# Nanobody variants against heterocyst frequency control protein PatD

The target is heterocyst frequency control protein PatD from Oscillatoriales, possibly a single domain of it.

Target sequence: MLPEIHRQHYQRLYELLERLRQIALPETIPDRATLSKALPEVWQFFQEKILSLPADELDRQTASRVQSYQIEMHKQLKLLDTDVMFLQASRQPATIQQRQAQLGDRIKTLMGYCEAVLGSEE

Starting nanobody, numbered sequentially along the chain: EVQLVESGGGLVEAGGSLRLSCVASGLTFEDYAMAWFRQVPGQEREFVSHISAYSGRTYYADSVKGRFTISRDNAKNAMYLQMNELKPDDTAVYYCAAAKGYVRGPSDPEKYTFWGQGTQVTVSS

A model of the two together, with the target as the first chain:
């Protein structure tokens, strides 16, 4: 069972990732200034509210599973930094579309990790 | 317009198998959690199974766990229910349901925004 404070923070991370996805994937040229501000906000929340969660409240099986997802989230966030950097440098429409698709797929992967930690408890 | 269309129902003997399909249109399927519910006349809809939008995690009612398998194919905008070892108690109208994003408490039919018309499954003894 995931404690309510853990649940609240993972739900919030999910919402921030959803917002980042919407900012990053317009049908037209991306809003580069808003994207540059939004990615650091996701990082700050992850570091301050996710990685800081006390694991000693979790049973051993849950703590191991959550730690594994946190490690994977951290790896994906580093790769997301790279995806955003490549998108921000892109000028050709086809390249922009390709970079938006890659970035969107990575954000969905991160949202899936949040889903897996949250589960579907009653 | 969003549409969910179930198919694959029918009459089968106890112990047999059926595979239900649900094809979706008018929504971005990959962003939706999907579920199967079933209903016997005069009873409330009963949760059968759920598959999450992004993680692919699956959840089952205890009465079907081990016998039914939910799956999805986002490229085809489709969800499936493989039903094995069917029992007369599985006789019902089976409904496809969809909810956008993360669903907490997938057994609650009020969590789902879109519903199909249903497909009849009848299991004879």
């Amino acid at each position: 069972m995931l404690p309510e404070i853990h649940r609240q923070h993972y739900q919030r991370l999910y919402e921030l990732l959803e917002r980042l996805r919407q900012i990053a994937l317009p049908e037209t040229i991306p809003d580069r200034a808003t994207l540059s501000k939004a990615l650091p906000e996701v990082w700050q929340f992850f570091q301050e509210k996710i990685l800081s969660l006390p694991a000693d409240e979790l049973d051993r099986q849950t703590a191991s599973r959550v730690q594994s997802y946190q490690i994977e989230m951290h790896k994906q966030l580093k790769l997301l930094d790279t995806d955003v950097m490549f998108l921000q440098a892109s000028r050709q429409p086809a390249t922009i579309q390709q970079r938006q698709a890659q970035l969107g797929d990575r954000i969905k992967t991160l949202m899936g990790y949040c889903e897996a930690v949250l589960g579907s408890e009653e | 317009e969003v549409q969910l269309v179930e198919s694959g129902g029918g009459l089968v003997e106890a112990g047999g198998s059926l595979r239900l399909s649900c094809v979706a249109s008018g929504l971005t399927f990959e962003d939706y959690a999907m579920a199967w519910f079933r209903q016997v006349p005069g009873q409330e809809r009963e949760f059968v199974s759920h598959i999450s939008a992004y993680s692919g995690r699956t959840y089952y009612a205890d009465s079907v766990k081990g016998r039914f398998t939910i799956s999805r194919d986002n490229a085809k905008n489709a969800m499936y229910l493989q039903m094995n070892e069917l029992k007369p108690d599985d006789t019902a109208v089976y409904y496809c349901a969809a909810a956008k994003g993360y669903v907490r408490g997938p057994s609650d039919p009020e969590k789902y925004t879109f519903w199909g018309q249903g497909t009849q499954v009848t299991v004879s003894s």

All structures and binding effects described here are computed predictions, and none has been measured.

## 1. p.Ser52Ala + p.Lys100Arg

The starting nanobody is the first template. Its Ser52, in CDR2, only grazes target Glu115, and its Lys100, in CDR3, has no lasting contact with PatD.

The variant ranks better and becomes the template. Ala52 still only grazes Glu115, while Arg100 forms a salt bridge with target Glu18, despite the like charge of target Arg21 nearby. The long reach and broad guanidinium group of arginine probably explain the gain, though neither edit is tested alone.

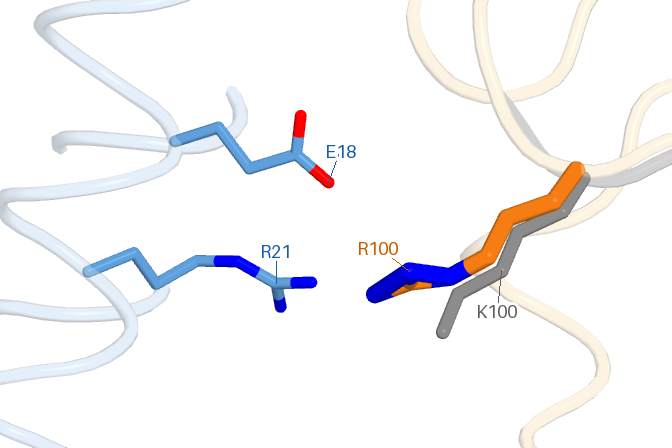
Close-up of p.Lys100Arg near target Glu18 and Arg21, with the old side chain gray, the new one orange and target residues blue. These views use one predicted model apiece and draw its polar contacts as dashes; a bond that most other predictions lack is treated as absent in the text.

## 2. p.Ala53Phe + p.Gly101Val

Binder Ala53 lightly brushes target Glu115, and binder Gly101 brushes Tyr14 and Glu115.

This pair ranks far worse, and no reliable binding pose emerges. With no contacts to read, one can only suspect that at least one site lacks room for a larger side chain.

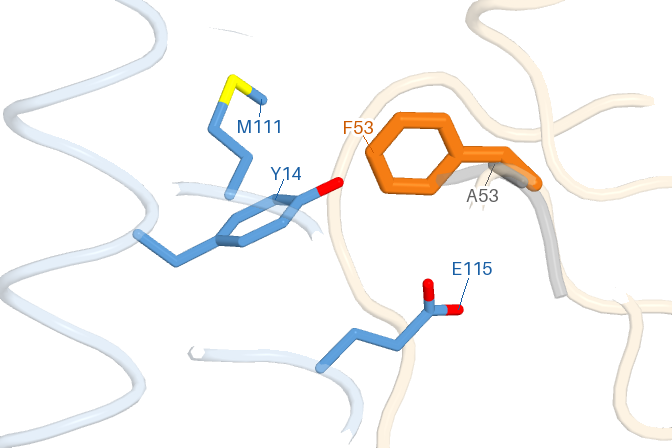
Close-up of p.Ala53Phe with target Tyr14, Met111 and Glu115.

## 3. p.Ser55His + p.Ser107Asp

Binder Ser55 rests against target Gly112 and hydrogen-bonds to Glu115 through both side chain and backbone. Binder Ser107 hydrogen-bonds to target Glu122.

The result ranks far worse than the template. His55 lies against Gly112 and Ala116 but keeps only the backbone bond to Glu115. Asp107 hardly reaches Glu122, and binder Tyr102 loses its packing against Glu115. A carboxylate in place of a hydroxyl beside a glutamate is a plausible cause.

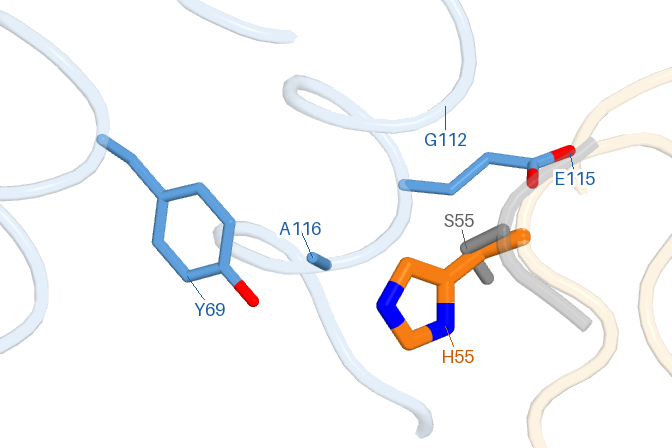
Close-up of p.Ser55His with target Tyr69, Gly112, Glu115 and Ala116.

## 4. p.Ala53Arg + p.Tyr102Val

Binder Ala53 sits just within reach of target Glu115. Binder Tyr102 lies against target Tyr14, Glu115 and Leu118, and hydrogen-bonds to Arg7 and the Gly119 backbone. Its own backbone bonds to Tyr14.

Together the edits rank far worse, with no dependable model of the complex. Losing the well-connected tyrosine could account for this, as could crowding by Arg53.

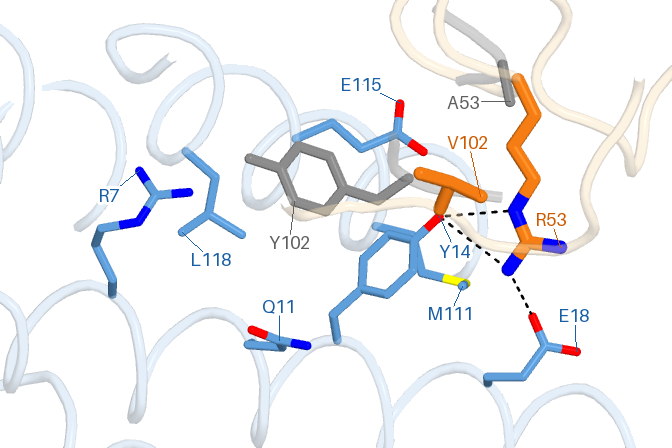
Close-up of p.Tyr102Val and p.Ala53Arg with target Arg7, Tyr14, Glu115 and Leu118 among the residues drawn.

## 5. p.Tyr102Phe + p.Arg104Ser

Binder Tyr102 gives up its hydroxyl at the site bordered by target Arg7, Tyr14 and Gly119. Binder Arg104 forms a salt bridge with target Glu4 and leans on Glu121 and the like-charged Arg7.

The variant ranks far worse. Phe102 touches Glu115, Leu118 and Gly119 without any of the tyrosine's hydrogen bonds, and Ser104 finds no stable partner. Binder Tyr59 gains a bond to the Gly119 backbone, but Pro106 and Ser107 let go of target Ser120 and Glu122. CDR3 seems to loosen, perhaps for want of the hydroxyl.

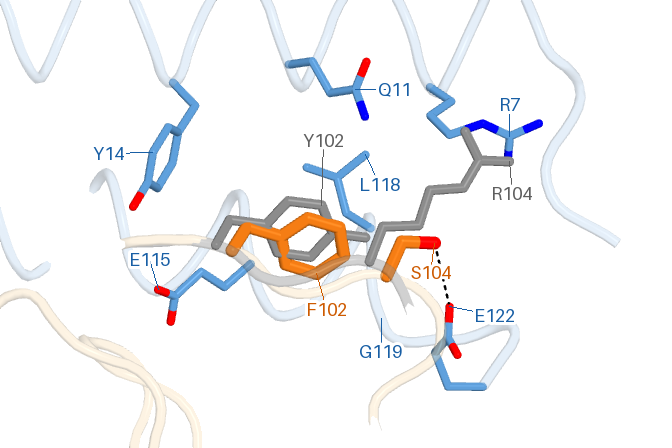
Close-up of p.Tyr102Phe and p.Arg104Ser with target residues including Arg7, Tyr14, Gly119 and Glu122.

## 6. p.Arg104Ser + p.Gly105Arg

Binder Arg104 pairs with target Glu4 while lying against Arg7 and Glu121. Binder Gly105 makes a backbone-to-backbone hydrogen bond with Glu121.

This combination ranks better and is carried forward as the template. Ser104 takes over the backbone bond and rests against Glu121, Arg105 lies along target Glu122, and binder Ser107 adds a backbone bond to Glu122. Shifting the arginine probably relieves repulsion from Arg7 and suits the target's acidic tail. Ser104 is evidently tolerable here, which casts more suspicion on Phe102 in variant 5.

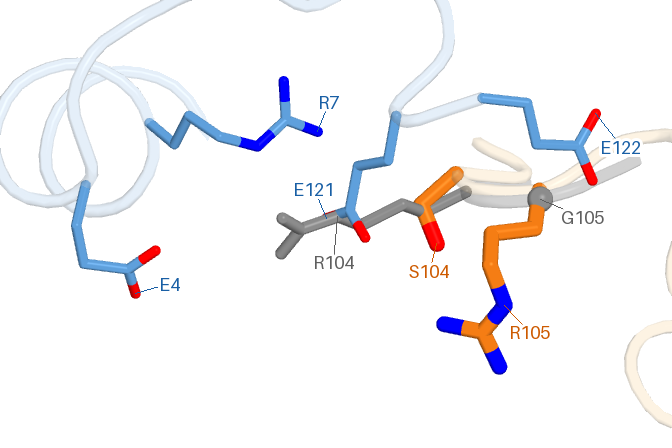
Close-up of p.Arg104Ser and p.Gly105Arg with target Glu4, Arg7, Glu121 and Glu122.

## 7. p.Ser55Asn + p.Arg100Ser

Binder Ser55 contacts target Gly112 and Glu115, and binder Arg100 holds the salt bridge to Glu18.

Against the template, the pair ranks worse. Asn55 stays engaged, trading the side-chain bond to Glu115 for one to the Gly112 backbone, whereas Ser100 has no persistent contact. The missing salt bridge is the likelier cost.

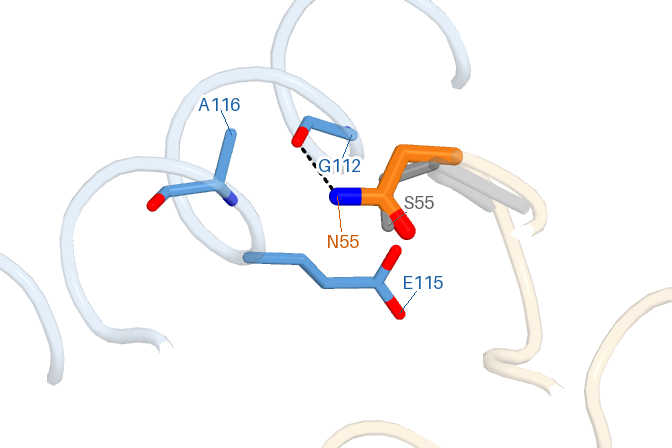
Close-up of p.Ser55Asn with target Gly112, Glu115 and Ala116.

## 8. p.Arg100Tyr + p.Arg105Gly

Both binder arginines meet target glutamates: Arg100 pairs with Glu18, and Arg105 lies along Glu122.

Replacing them ranks far worse. Tyr100 hydrogen-bonds to Glu18, and Gly105 scarcely meets Glu122. Binder Tyr59 picks up contact with target Gly119, while binder Glu30 stops packing against Lys108. A neutral hydrogen bond apparently cannot make up for removing positive charge from both acidic sites.

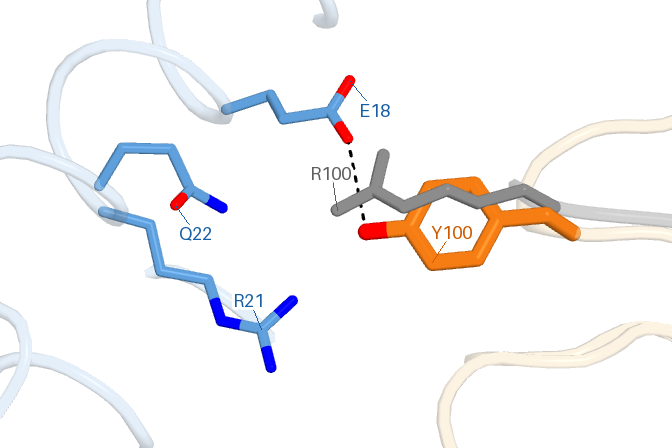
Close-up of p.Arg100Tyr with target Glu18, Arg21 and Gln22.

## 9. p.Tyr59Arg + p.Tyr102Phe

Binder Tyr59 rests on target Ser120. Binder Tyr102 combines ring packing with hydrogen bonds to Arg7, Tyr14 and Gly119.

The variant ranks worse. Arg59 only skims target Glu122, and binder Arg57 loses its bond to the Ala116 backbone. Phe102 keeps the packing against Tyr14, Glu115 and Leu118 but again makes no hydrogen bonds. The ring alone seems insufficient, although Arg59 may share the blame.

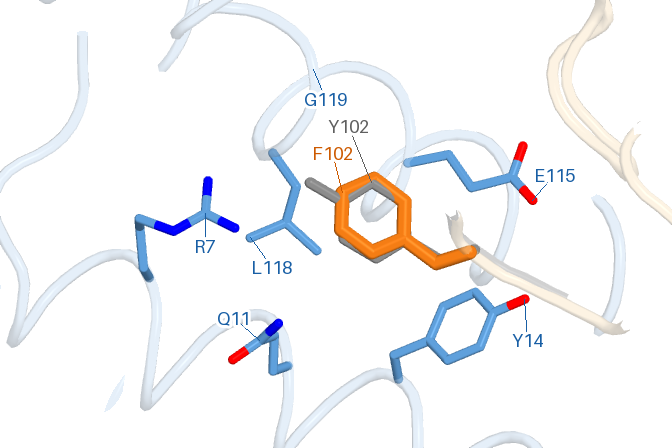
Close-up of p.Tyr102Phe with target Arg7, Gln11, Tyr14, Glu115, Leu118 and Gly119.

## 10. p.Glu30Met + p.Tyr102Val

Binder Glu30, in CDR1, forms salt bridges with target Arg21 and Lys108 and lies against the latter. Binder Tyr102 spans the site from Arg7 to Gly119.

These edits rank far worse. Met30 retains only packing against Lys108, and Val102 only packing against Tyr14, Glu115 and Leu118. Binder Ala53 gains a backbone bond to Glu115, but Tyr54 and Arg57 lose their bonds to target Arg21 and Ala116. Nonpolar side chains appear to preserve contact while sacrificing the polar pairing these sites favor.

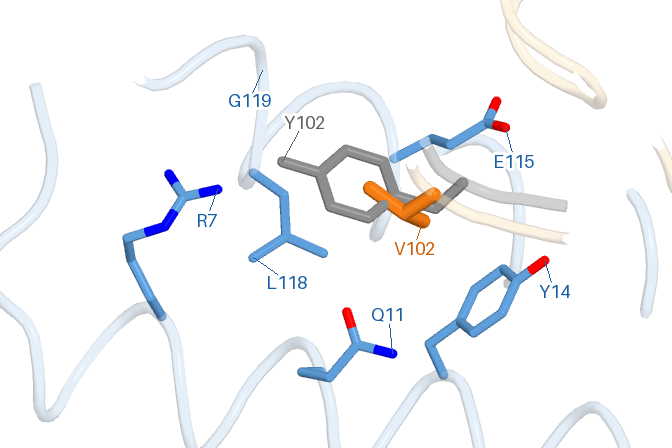
Close-up of p.Tyr102Val with target Arg7, Gln11, Tyr14, Glu115, Leu118 and Gly119.

## 11. p.Asp31Glu + p.Ser55Gln

Binder Asp31 forms a salt bridge with target Arg21, and binder Ser55 sits against Gly112, bonded to Glu115.

With both side chains lengthened, the design ranks worse. Glu31 merely brushes target Glu18 and Gln22, and Gln55 moves to Lys108, bonding to its backbone. Binder Tyr54 loses its bonds to Arg21 and Glu115, instead bonding to Glu18 and lying against Glu18 and Arg21. The added length probably pushes the loops out of register.

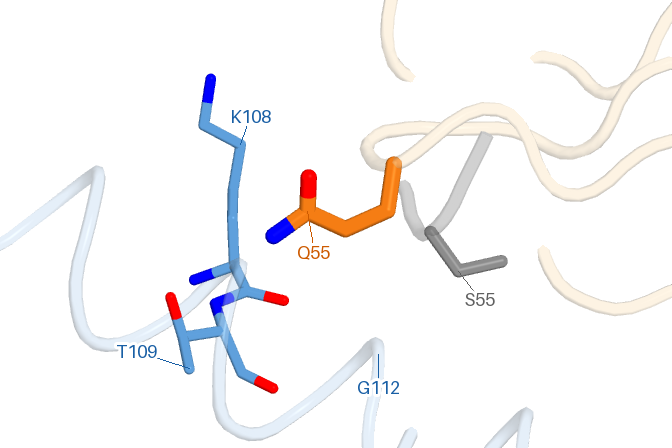
Close-up of p.Ser55Gln with target Lys108, Thr109 and Gly112, the old binder superposed on the new pose.

## 12. p.Glu30Asp + p.Ser55His

Binder Glu30 bridges target Arg21 and Lys108, while binder Ser55 contacts Gly112 and Glu115.

The ranking is about unchanged, and the template stays. Asp30 keeps only the Lys108 salt bridge. His55 retains the backbone bond to Glu115, lies against Gly112 and Ala116, and hydrogen-bonds to target Tyr69. Binder Ala53 adds a backbone bond to Glu115. Gains and losses may cancel, and this tolerance of His55 points toward Asp107 as the problem in variant 3.

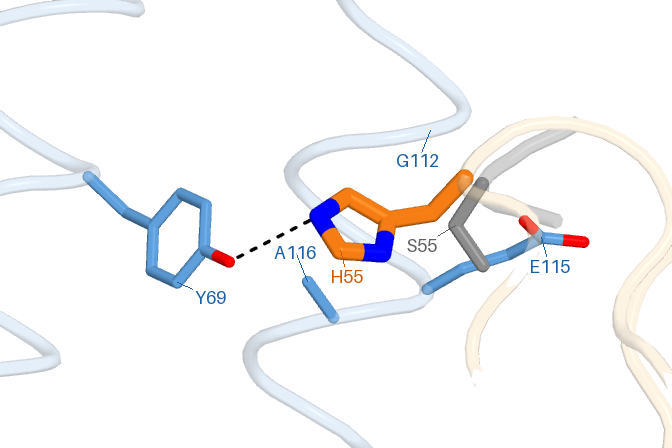
Close-up of p.Ser55His with target Tyr69, Gly112, Glu115 and Ala116.

## 13. p.Tyr102Pro + p.Ser104Asp

Binder Tyr102 lies among target Tyr14, Glu115 and Leu118 with its hydrogen bonds in place. Binder Ser104 holds Glu121 backbone to backbone.

This variant ranks far worse. Pro102 touches only Tyr14 and Leu118, and Asp104 leaves Glu121 to bond with target Gln11. Binder Arg105 leaves Glu122 and ends up near the like-charged Arg7. Proline has neither a hydroxyl nor a backbone NH, and aspartate may be repelled by the acidic tail, so both could contribute.

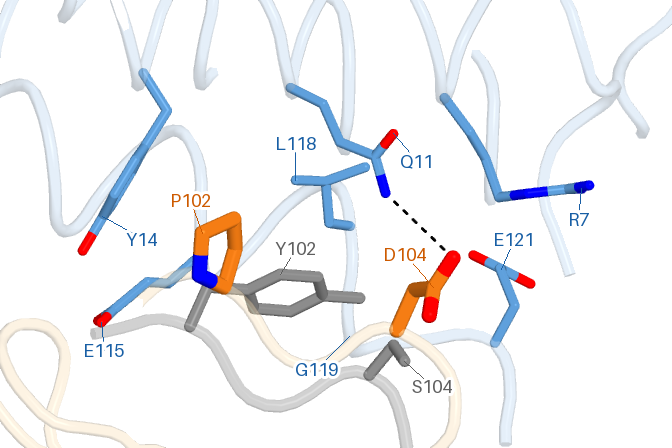
Close-up of p.Tyr102Pro and p.Ser104Asp with target residues including Gln11, Tyr14, Leu118 and Glu121.

## 14. p.Tyr54Glu + p.Asp108Gly

Binder Tyr54 nestles among target Tyr14, Lys108, Met111 and Glu115, hydrogen-bonding to Arg21 and, through its backbone, to Glu115. Binder Asp108 has only marginal contact with Glu122.

The pair ranks far worse and yields no trustworthy pose. Given how little Asp108 touches, the likelier cause is exchanging a well-packed ring for a negative charge beside Glu115.

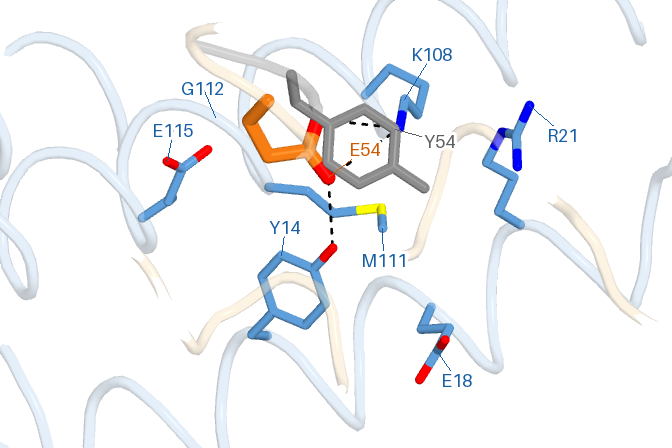
Close-up of p.Tyr54Glu with target residues including Tyr14, Arg21, Lys108, Met111 and Glu115.

## 15. p.Tyr54Asp + p.Asp108His

Binder Tyr54 fills the site between target Tyr14, Lys108, Met111 and Glu115, and binder Asp108 sits at the fringe near Glu122.

The design ranks far worse. The pose shifts, and neither new residue keeps hold of the target. Binder Glu30 loses its salt bridge to Lys108, Tyr102 its backbone bond to Tyr14, and Pro106 its contact with Ser120. Tyr54 probably anchors the whole arrangement, though position 108 changes in both variants that remove it.

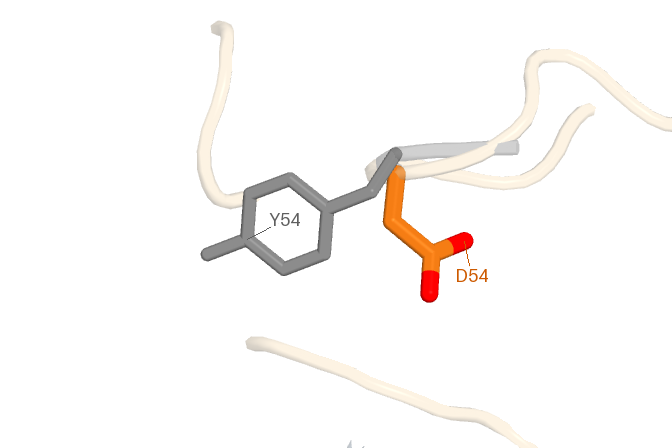
Close-up of p.Tyr54Asp, the old binder superposed on the new pose, with no target residue near enough to draw.

## What PatD wants from a binder

The best design overall is variant 6, carrying p.Ser52Ala + p.Lys100Arg + p.Arg104Ser + p.Gly105Arg. It ranks far better than the start, and its interface is predicted with confidence.

Final sequence: EVQLVESGGGLVEAGGSLRLSCVASGLTFEDYAMAWFRQVPGQEREFVSHIAAYSGRTYYADSVKGRFTISRDNAKNAMYLQMNELKPDDTAVYYCAAARGYVSRPSDPEKYTFWGQGTQVTVSS

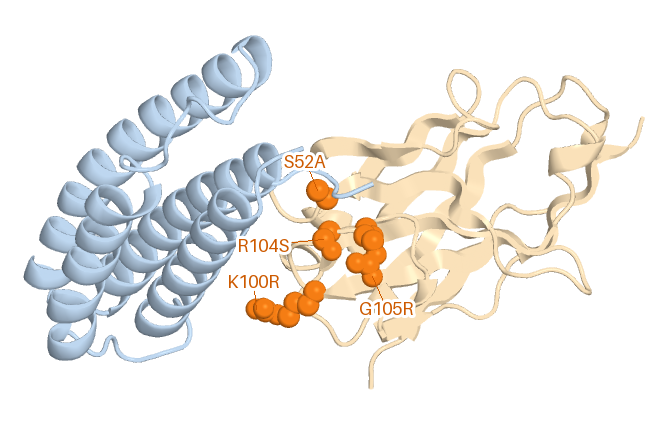
The whole final complex, with the target pale blue, the binder pale orange and side chains that differ from the start as orange spheres.

The predictions favor tyrosines at binder positions 54 and 102, both packed against target Tyr14 and Glu115 and secured by hydrogen bonds. Around them, they favor complementary charge: acidic residues at binder 30 and 31 for target Lys108 and Arg21, and arginines at binder 100 and 105 for Glu18 and Glu122. Serines at binder 104 and 107 suit hydrogen bonding to the acidic tail, and position 55 accommodates serine or, alongside Asp30, histidine.

The predictions disfavor replacing either tyrosine, even with phenylalanine at 102. They also argue against acidic residues at binder 54, 104 and 107, bulk at 53 or 101, and lengthening 31 and 55 together. Every edit is tested as part of a pair, so each single-position preference remains an inference.